The site on this DinB family protein from Alphaproteobacteria posed a problem of mixed chemistry. Nonpolar side chains lay among glutamates and arginines on a largely helical surface, so a partner had to shield greasy groups from water while accommodating the charges beside them. The candidate was a 72-residue minibinder. All structures here were modelled, and every statement about binding is a prediction from the modelled interface, with nothing measured.

Target sequence: MITTDYCRVMARYTCWQNRSLVSAADSLDHSARWAERGAFFGSIARTFNHLLWDDALWLARFAGDERPEDHIEPLLDAPRDWETFKAVRHARDREIETWAVNLNEGDLTGEVGWYPAGGVERIAKDRALCIVHFFNHQTHHRGQIHAMLTAAGAVPDVTDLPMLERAG

Starting binder: DDDDDDDDDDRDVAEAEREMEDFIEEYGDKEMDAKDYRKASNFIISMAKFVAKHGNPELRELFKKAVKILER

Modelled complex:
């Protein structure tokens, strides 16, 4: 289904795009980042926070941790401080890159299991599909952030995946 | 109810300072792998909630030092 090279490319893309959006959001003030804008999670900051927590949840699932945070309240409101968010987003991106670099092809097989929020029945899904979802989910919500940023007058980088070589 | 943050409220300022000093000592010069980044990030996010609630200047300065480790 996928290869470790796919994962490495997508991790690099994630880090580039997160830097792009964070840099664009850095040009706004605190009020503008938190302003209600009608997005699914409301604001730029809340959507960033959702991604921060959801990435951590998936990475814990891939690691097989028996204590993944499967209850995400109040993730939308934390971290509140922009400098803290930037630091933990950066560290999460380093986590993603390090994870991808260290994957072996055997790590892409089998299933990932977890308990859905409020559920007592464990579910299991194809591991490769969950990894694709992890990257796809990131791109989906980054699209929401991108839209809010451009509407607010901020200027993110280009988003085309084939341009990844230009980004570095 | 599980929406009560009793675990965070049980922590006092002195304990938070000790935890952050231990964090800085453990991670300050460490070559970080993925598991280290995950643990460090989760600690910082959890401590951010506590620091925001208490507002202590000394605690905030210590927190800034801890956060800076993640910026590497």
């Amino acid at each position: 289904m996928i290869t470790t090279d796919y994962c490495r490319v997508m991790a690099r893309y994630t880090c580039w795009q997160n830097r792009s959006l964070v840099s664009a959001a850095d040009s706004l003030d605190h009020s503008a980042r938190w302003a209600e804008r009608g997005a699914f999670f409301g604001s730029i900051a809340r959507t960033f926070n959702h991604l921060l927590w959801d990435d951590a949840l998936w990475l814990a699932r891939f690691a097989g941790d028996e204590r993944p945070e499967d209850h995400i309240e109040p993730l939308l409101d934390a971290p509140r401080d922009w400098e803290t968010f930037k630091a933990v987003r950066h560290a999460r991106d380093r986590e993603i890159e390090t994870w991808a670099v260290n994957l072996n092809e055997g790590d892409l097989t089998g299933e990932v299991g977890w308990y859905p929020a409020g559920g007592v029945e464990r579910i299991a899904k194809d591991r490769a599909l969950c990894i694709v979802h992890f990257f796809n989910h990131q791109t989906h919500h980054r699209g929401q952030i991108h839209a809010m940023l451009t509407a607010a007058g901020a200027v993110p980088d280009v988003t085309d995946l084939p341009m990844l070589e230009r980004a570095g | 109810d599980d929406d009560d943050d009793d675990d965070d409220d049980d922590r006092d300022v002195a304990e938070a300072e000790r935890e952050m000093e231990d964090f800085i000592e453990e991670y300050g010069d460490k070559e970080m792998d993925a598991k280290d980044y995950r643990k460090a990030s989760n600690f910082i996010i959890s401590m951010a909630k506590f620091v925001a609630k208490h507002g202590n200047p000394e605690l905030r300065e210590l927190f800034k030092k801890a956060v800076k480790i993640l910026e590497r």

The starting binder made contact mainly through helices 2 and 3. Each step placed one or more mutations in the parent, meaning the best binder up to that point, and was compared with it.

Step 1 combined p.Asp2His, p.Ser41Tyr and p.Asn42Tyr. Asp2, in the binder's acidic N-terminal tail, had no steady contact. In helix 2, Ser41 grazed target Val88, Ala91 and Arg92, and Asn42 grazed target Ala56 and Arg92. The predicted loss was large, and the variant could not be placed reliably on the target. Two adjacent aromatic rings may have crowded the interface, although this step could not separate the mutations.

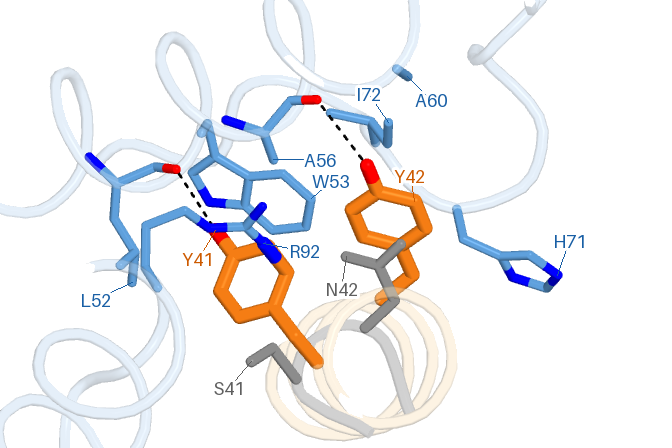
Binder p.Ser41Tyr and p.Asn42Tyr with target residues including Leu52, Trp53, Ala56 and Arg92; old side chains are gray, new ones orange and target residues blue. Dashes in these pictures mark polar contacts in a single prediction; some don't hold up in repeat predictions, and the text doesn't count them.

In step 2, p.Leu70Phe replaced a helix 3 leucine that rested against target Ala87, Val88 and Ala91. The variant underperformed in silico. Phe70 kept the alanines but lost Val88, while binder Glu71 left target Ala87 and binder Arg72 lost its backbone hydrogen bond to target Arg94. A flat ring probably fitted this patch less well than a branched chain, disturbing the end of the helix.

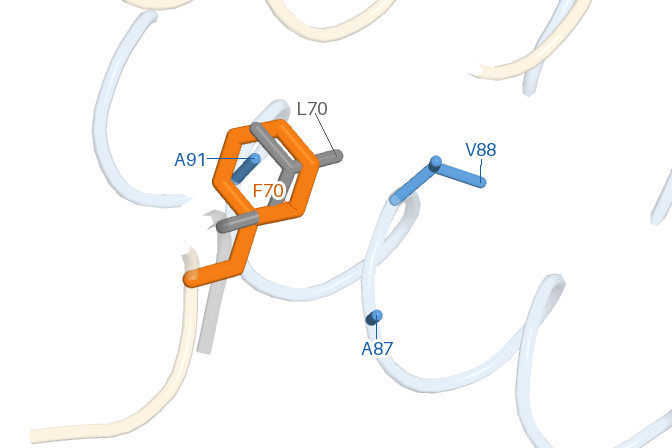
Binder p.Leu70Phe with target Ala87, Val88 and Ala91.

Step 3, p.Phe63Tyr, added a hydroxyl to a helix 3 ring that lay against target Thr84. It ranked lower than the parent. Tyr63 kept that contact and also formed a hydrogen bond to Thr84, so the contacts did not explain the loss. Possibly the new bond failed to repay the cost of stripping water from the hydroxyl.

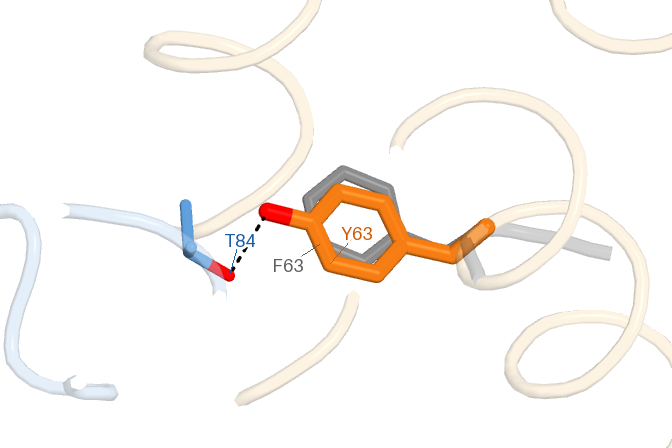
Binder p.Phe63Tyr with target Thr84.

Step 4 introduced p.Val67Leu in helix 3, where the valine only just reached target Glu83, Thr84 and Ala87. The variant was predicted to bind better and became the parent. Leu67 packed against those same residues, and binder Arg38 gained contact with target Ala60. Leucine's extra reach probably closed a gap, and its greater preference for helices may also have helped.

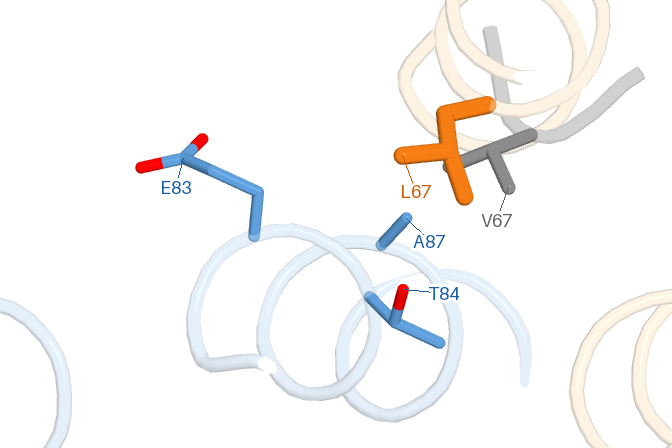
Binder p.Val67Leu with target Glu83, Thr84 and Ala87.

In step 5, p.Ala34Val enlarged a helix 2 residue that sat against target Thr98. This outperformed the parent in silico and was carried forward. Val34 touched target Glu95 and Trp99 as well as Thr98, although binder Arg38 stopped packing against Glu95. The added methyl groups likely covered more nonpolar surface around the tryptophan.

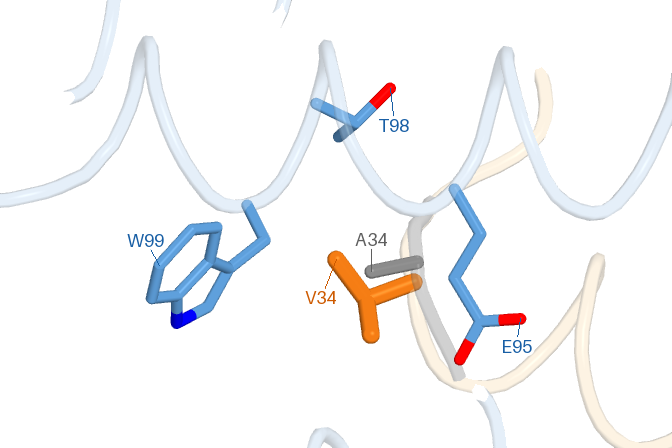
Binder p.Ala34Val with target Glu95, Thr98 and Trp99.

Step 6 applied p.Ser41Tyr alone, at the serine that skimmed target Val88, Ala91 and Arg92. It was computed to be strongly unfavorable, and no dependable binding arrangement emerged. This mutation was therefore enough to produce a loss like that of step 1. The serine's light contact apparently did not mean there was room for a ring.

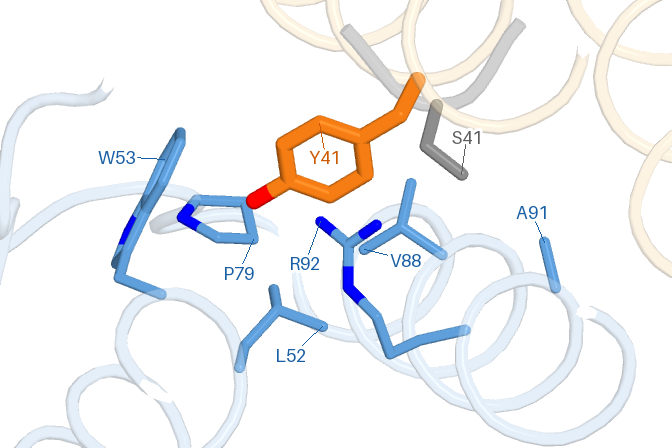
Binder p.Ser41Tyr with target Leu52, Trp53, Pro79, Val88, Ala91 and Arg92.

Step 7, p.Asp29Glu, lengthened an acidic binder loop residue that had no lasting target contact. The ranking hardly moved, and the parent was retained. Glu29 carried the same charge and likewise stayed off the target.

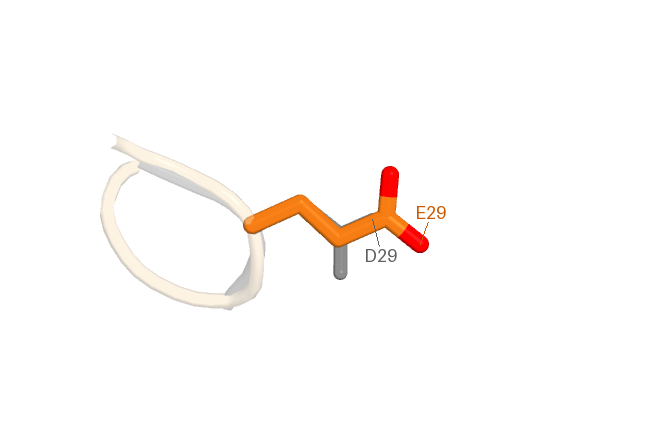
Binder p.Asp29Glu, with no target residue close enough to draw.

Step 8 brought p.Asp8Leu into the tail, at a position with no regular partner on the target. The mutation was computed to be neutral and was not kept. Leu8 found nothing to pack against. Elsewhere, binder Ile45 touched target Trp53 and binder Arg72 made a backbone hydrogen bond to target His90, without evident benefit.

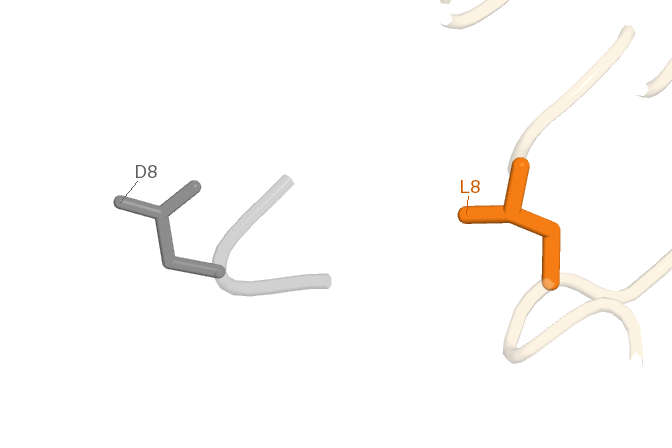
Binder p.Asp8Leu, with the old binder laid onto the new pose and no target residue within drawing range.

In step 9, p.Leu70Asp put a carboxylate where leucine had covered target Ala87, Val88 and Ala91. The variant ranked far lower, and its position on the target was uncertain. Those nonpolar side chains could offer a buried charge nothing in exchange for its water. Together with step 2, this suggested that the position needed both leucine's nonpolar character and its shape.

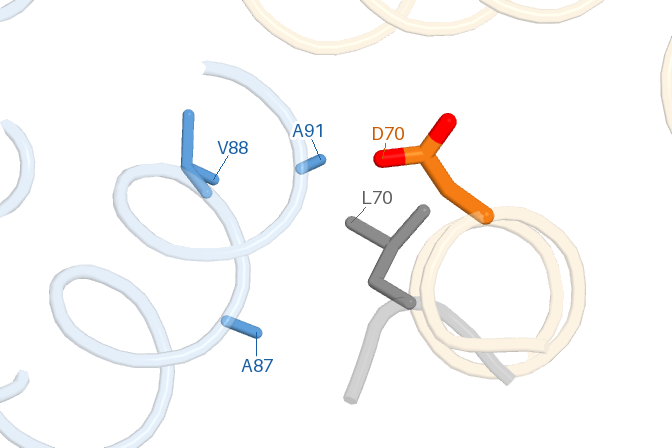
Binder p.Leu70Asp with target Ala87, Val88 and Ala91.

Step 10 tried p.Ser41Trp at the serine lying lightly against target Val88, Ala91 and Arg92. A large predicted loss followed, with no convincing model of the complex. Tryptophan is bulkier still than tyrosine, and the shared outcome pointed to limited space.

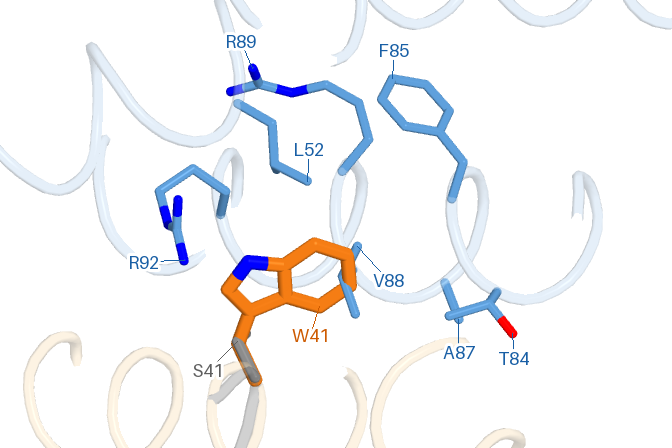
Binder p.Ser41Trp, laid onto the earlier design's pose, with target residues including Leu52, Phe85, Val88 and Arg92.

Step 11 grouped p.Asp1Ser in the tail, p.Ala52Glu in helix 2 and p.Leu59Ala in helix 3. None of the original residues touched the target consistently. The combination was predicted to bind worse. Glu52 brushed target Arg80 and binder Ile45 picked up target Trp53, while Ser1 and Ala59 made no steady contact. These contacts did not account for the loss. Shortening Leu59 might have loosened the binder's own fold, but that mutation was not isolated.

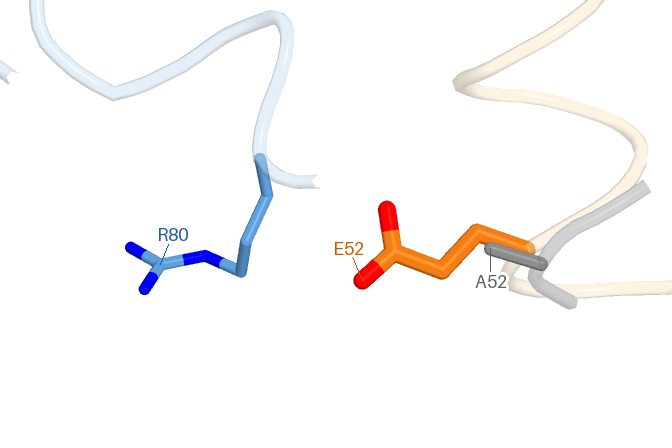
Binder p.Ala52Glu with target Arg80.

Step 12 joined p.Tyr37Phe and p.Arg38Asn in helix 2 with p.Phe63Tyr. Tyr37 had lain across target Ala91, Arg94 and Glu95 and was hydrogen-bonded to Arg94. Arg38 had touched target Ala60 and formed a salt bridge with target Glu95, whereas Phe63 by then only grazed target Thr84. The variant underperformed badly in silico and lacked a reliable pose. Removing the hydroxyl and the positive charge could both have mattered, and p.Phe63Tyr had already ranked lower alone, so the loss could not be assigned to one mutation.

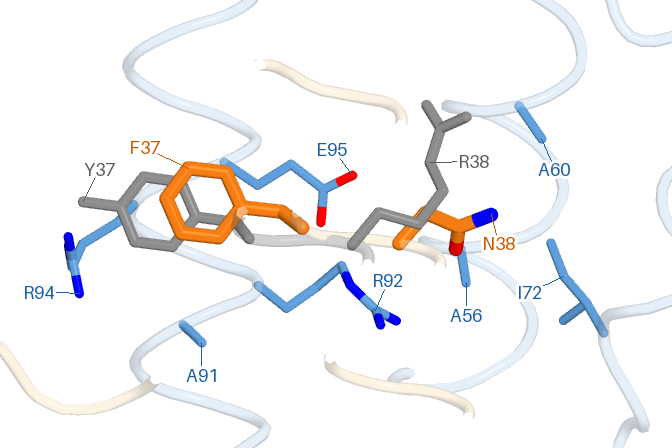
Binder p.Tyr37Phe and p.Arg38Asn with target residues including Ala60, Ala91, Arg94 and Glu95.

In step 13, p.Asp5Arg reversed a charge in the tail, at a residue without steady target contact. The variant ranked level with the parent and was set aside. Arg5 found no partner either, which probably explained why its charge mattered so little.

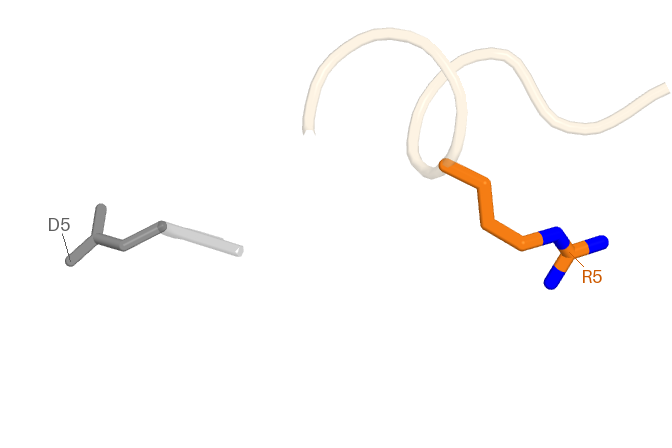
Binder p.Asp5Arg, with the old binder laid onto the new pose and no target residue near enough to show.

Step 14, p.Asp33Lys, reversed the charge of a binder loop residue that lightly touched target Thr98. Predicted binding was essentially unchanged, and the parent stood. Lys33 had no steady contact, suggesting that the touch on Thr98 had contributed little.

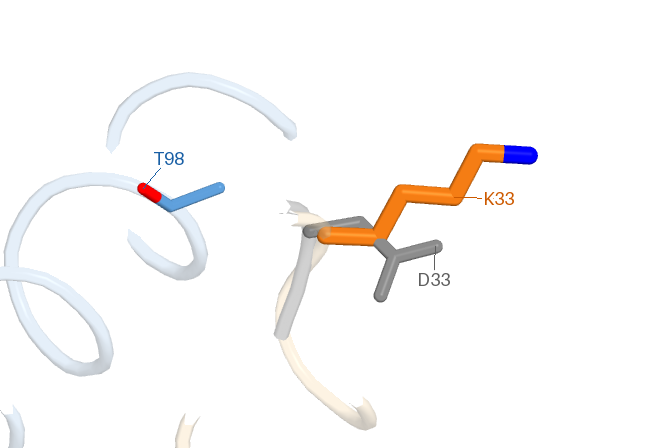
Binder p.Asp33Lys with target Thr98.

Step 15 made p.Leu67Asp, replacing the leucine packed against target Glu83, Thr84 and Ala87. The variant was predicted to bind far worse, and the modelling settled on no trustworthy placement. Aspartate probably gave up the nonpolar contact while bringing a negative charge close to Glu83. Of the side chains tried here, the longer aliphatic one ranked highest.

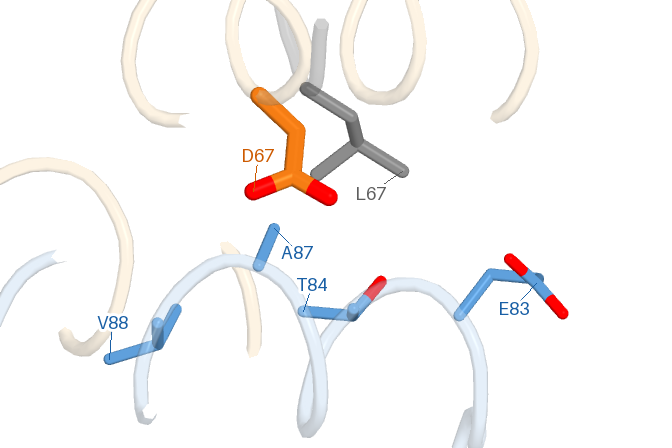
Binder p.Leu67Asp with target Glu83, Thr84, Ala87 and Val88.

In step 16, p.Tyr37Gln replaced the ring that spanned target Ala91, Arg94 and Glu95 and hydrogen-bonded to Arg94. This was computed to be highly unfavorable, leaving the bound arrangement unresolved. Glutamine can form hydrogen bonds but lacks a broad, rigid face, so the ring's packing was probably important. The separate value of the hydroxyl remained unknown.

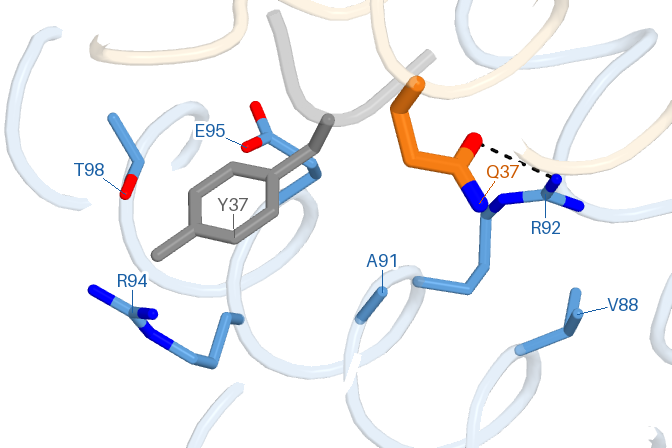
Binder p.Tyr37Gln with target residues including Ala91, Arg94 and Glu95.

Step 17 combined p.Ala48Leu, p.Phe63Ile and p.Arg72Pro. Ala48 in helix 2 sat against target Thr84, Phe63 grazed the same threonine, and the binder's C-terminal Arg72 just reached target His90. The variant ranked far below the parent, with no credible docked structure. Leucine may have been too large for the space beside Thr84, but the lost ring or the proline's backbone restriction could also have contributed.

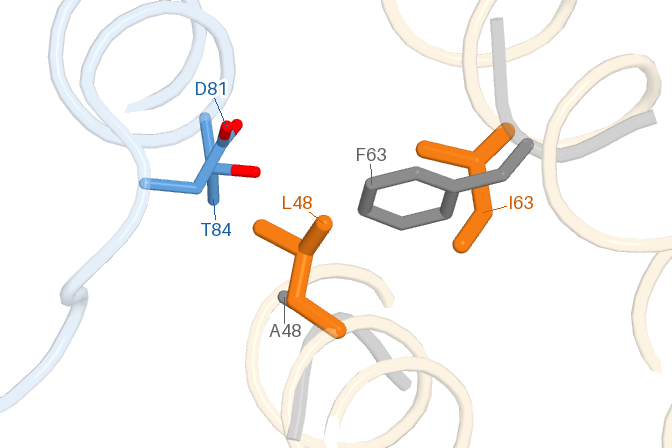
Binder p.Ala48Leu and p.Phe63Ile, laid onto the earlier design's pose, with target Asp81 and Thr84.

Step 18 placed p.Ser41Thr, p.Ile44Val and p.Ala52Glu in helix 2. Ser41 had skimmed target Val88, Ala91 and Arg92, Ile44 had packed against Val88, and Ala52 had no steady contact. The set gave a predicted gain and became the parent. Thr41 now packed against Val88, Val44 kept its contact there, and Glu52 brushed target Arg80. Threonine's added methyl may have filled a space too small for the aromatic rings, perhaps eased by the shorter Val44. No mutation could be credited alone, and p.Ala52Glu had also belonged to the lower-ranking set in step 11.

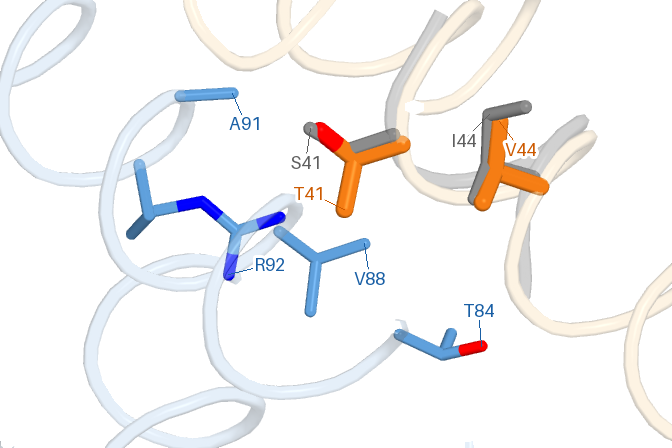
Binder p.Ser41Thr and p.Ile44Val with target Thr84, Val88, Ala91 and Arg92.

That variant was the best overall, carrying p.Ala34Val, p.Ser41Thr, p.Ile44Val, p.Ala52Glu and p.Val67Leu. It was predicted to bind far better than the starting binder, and its interface was modelled with confidence.

Final binder: DDDDDDDDDDRDVAEAEREMEDFIEEYGDKEMDVKDYRKATNFVISMAKFVEKHGNPELRELFKKALKILER

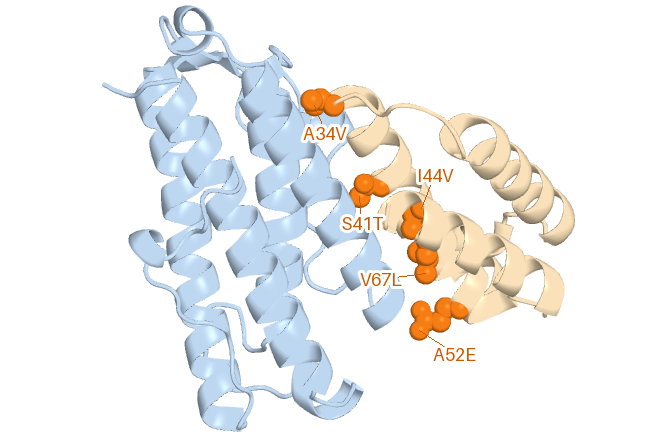
The whole final complex, with the target pale blue, the binder pale orange and side chains that differ from the start as orange spheres.

The predictions favored closely fitted, mostly nonpolar side chains along the target helix running from Glu83 to Trp99. On binder helix 2, that meant valine at 34 against target Thr98 and Trp99, and tyrosine at 37 across target Ala91, Arg94 and Glu95. Position 41 suited a small residue, with binder Thr41, Val44 and Ile45 gathered around target Val88 and binder Ala48 against target Thr84. On helix 3, leucine was preferred at both 67 and 70, together covering target Thr84, Ala87, Val88 and Ala91.

Polar contacts were less clear-cut. Binder Arg38 ended against target Ala60 without its earlier salt bridge. Binder Glu71 packed against target Ala87 and made a backbone hydrogen bond to target His90, but it also lay near the like charge of target Glu83, and no step tested it. Single mutations in the binder's tail and the loop before helix 2 made little predicted difference. The predictions argued against aromatic bulk at binder positions 41 and 70, aspartate at 67 or 70, tyrosine at 63, and giving up the ring at 37.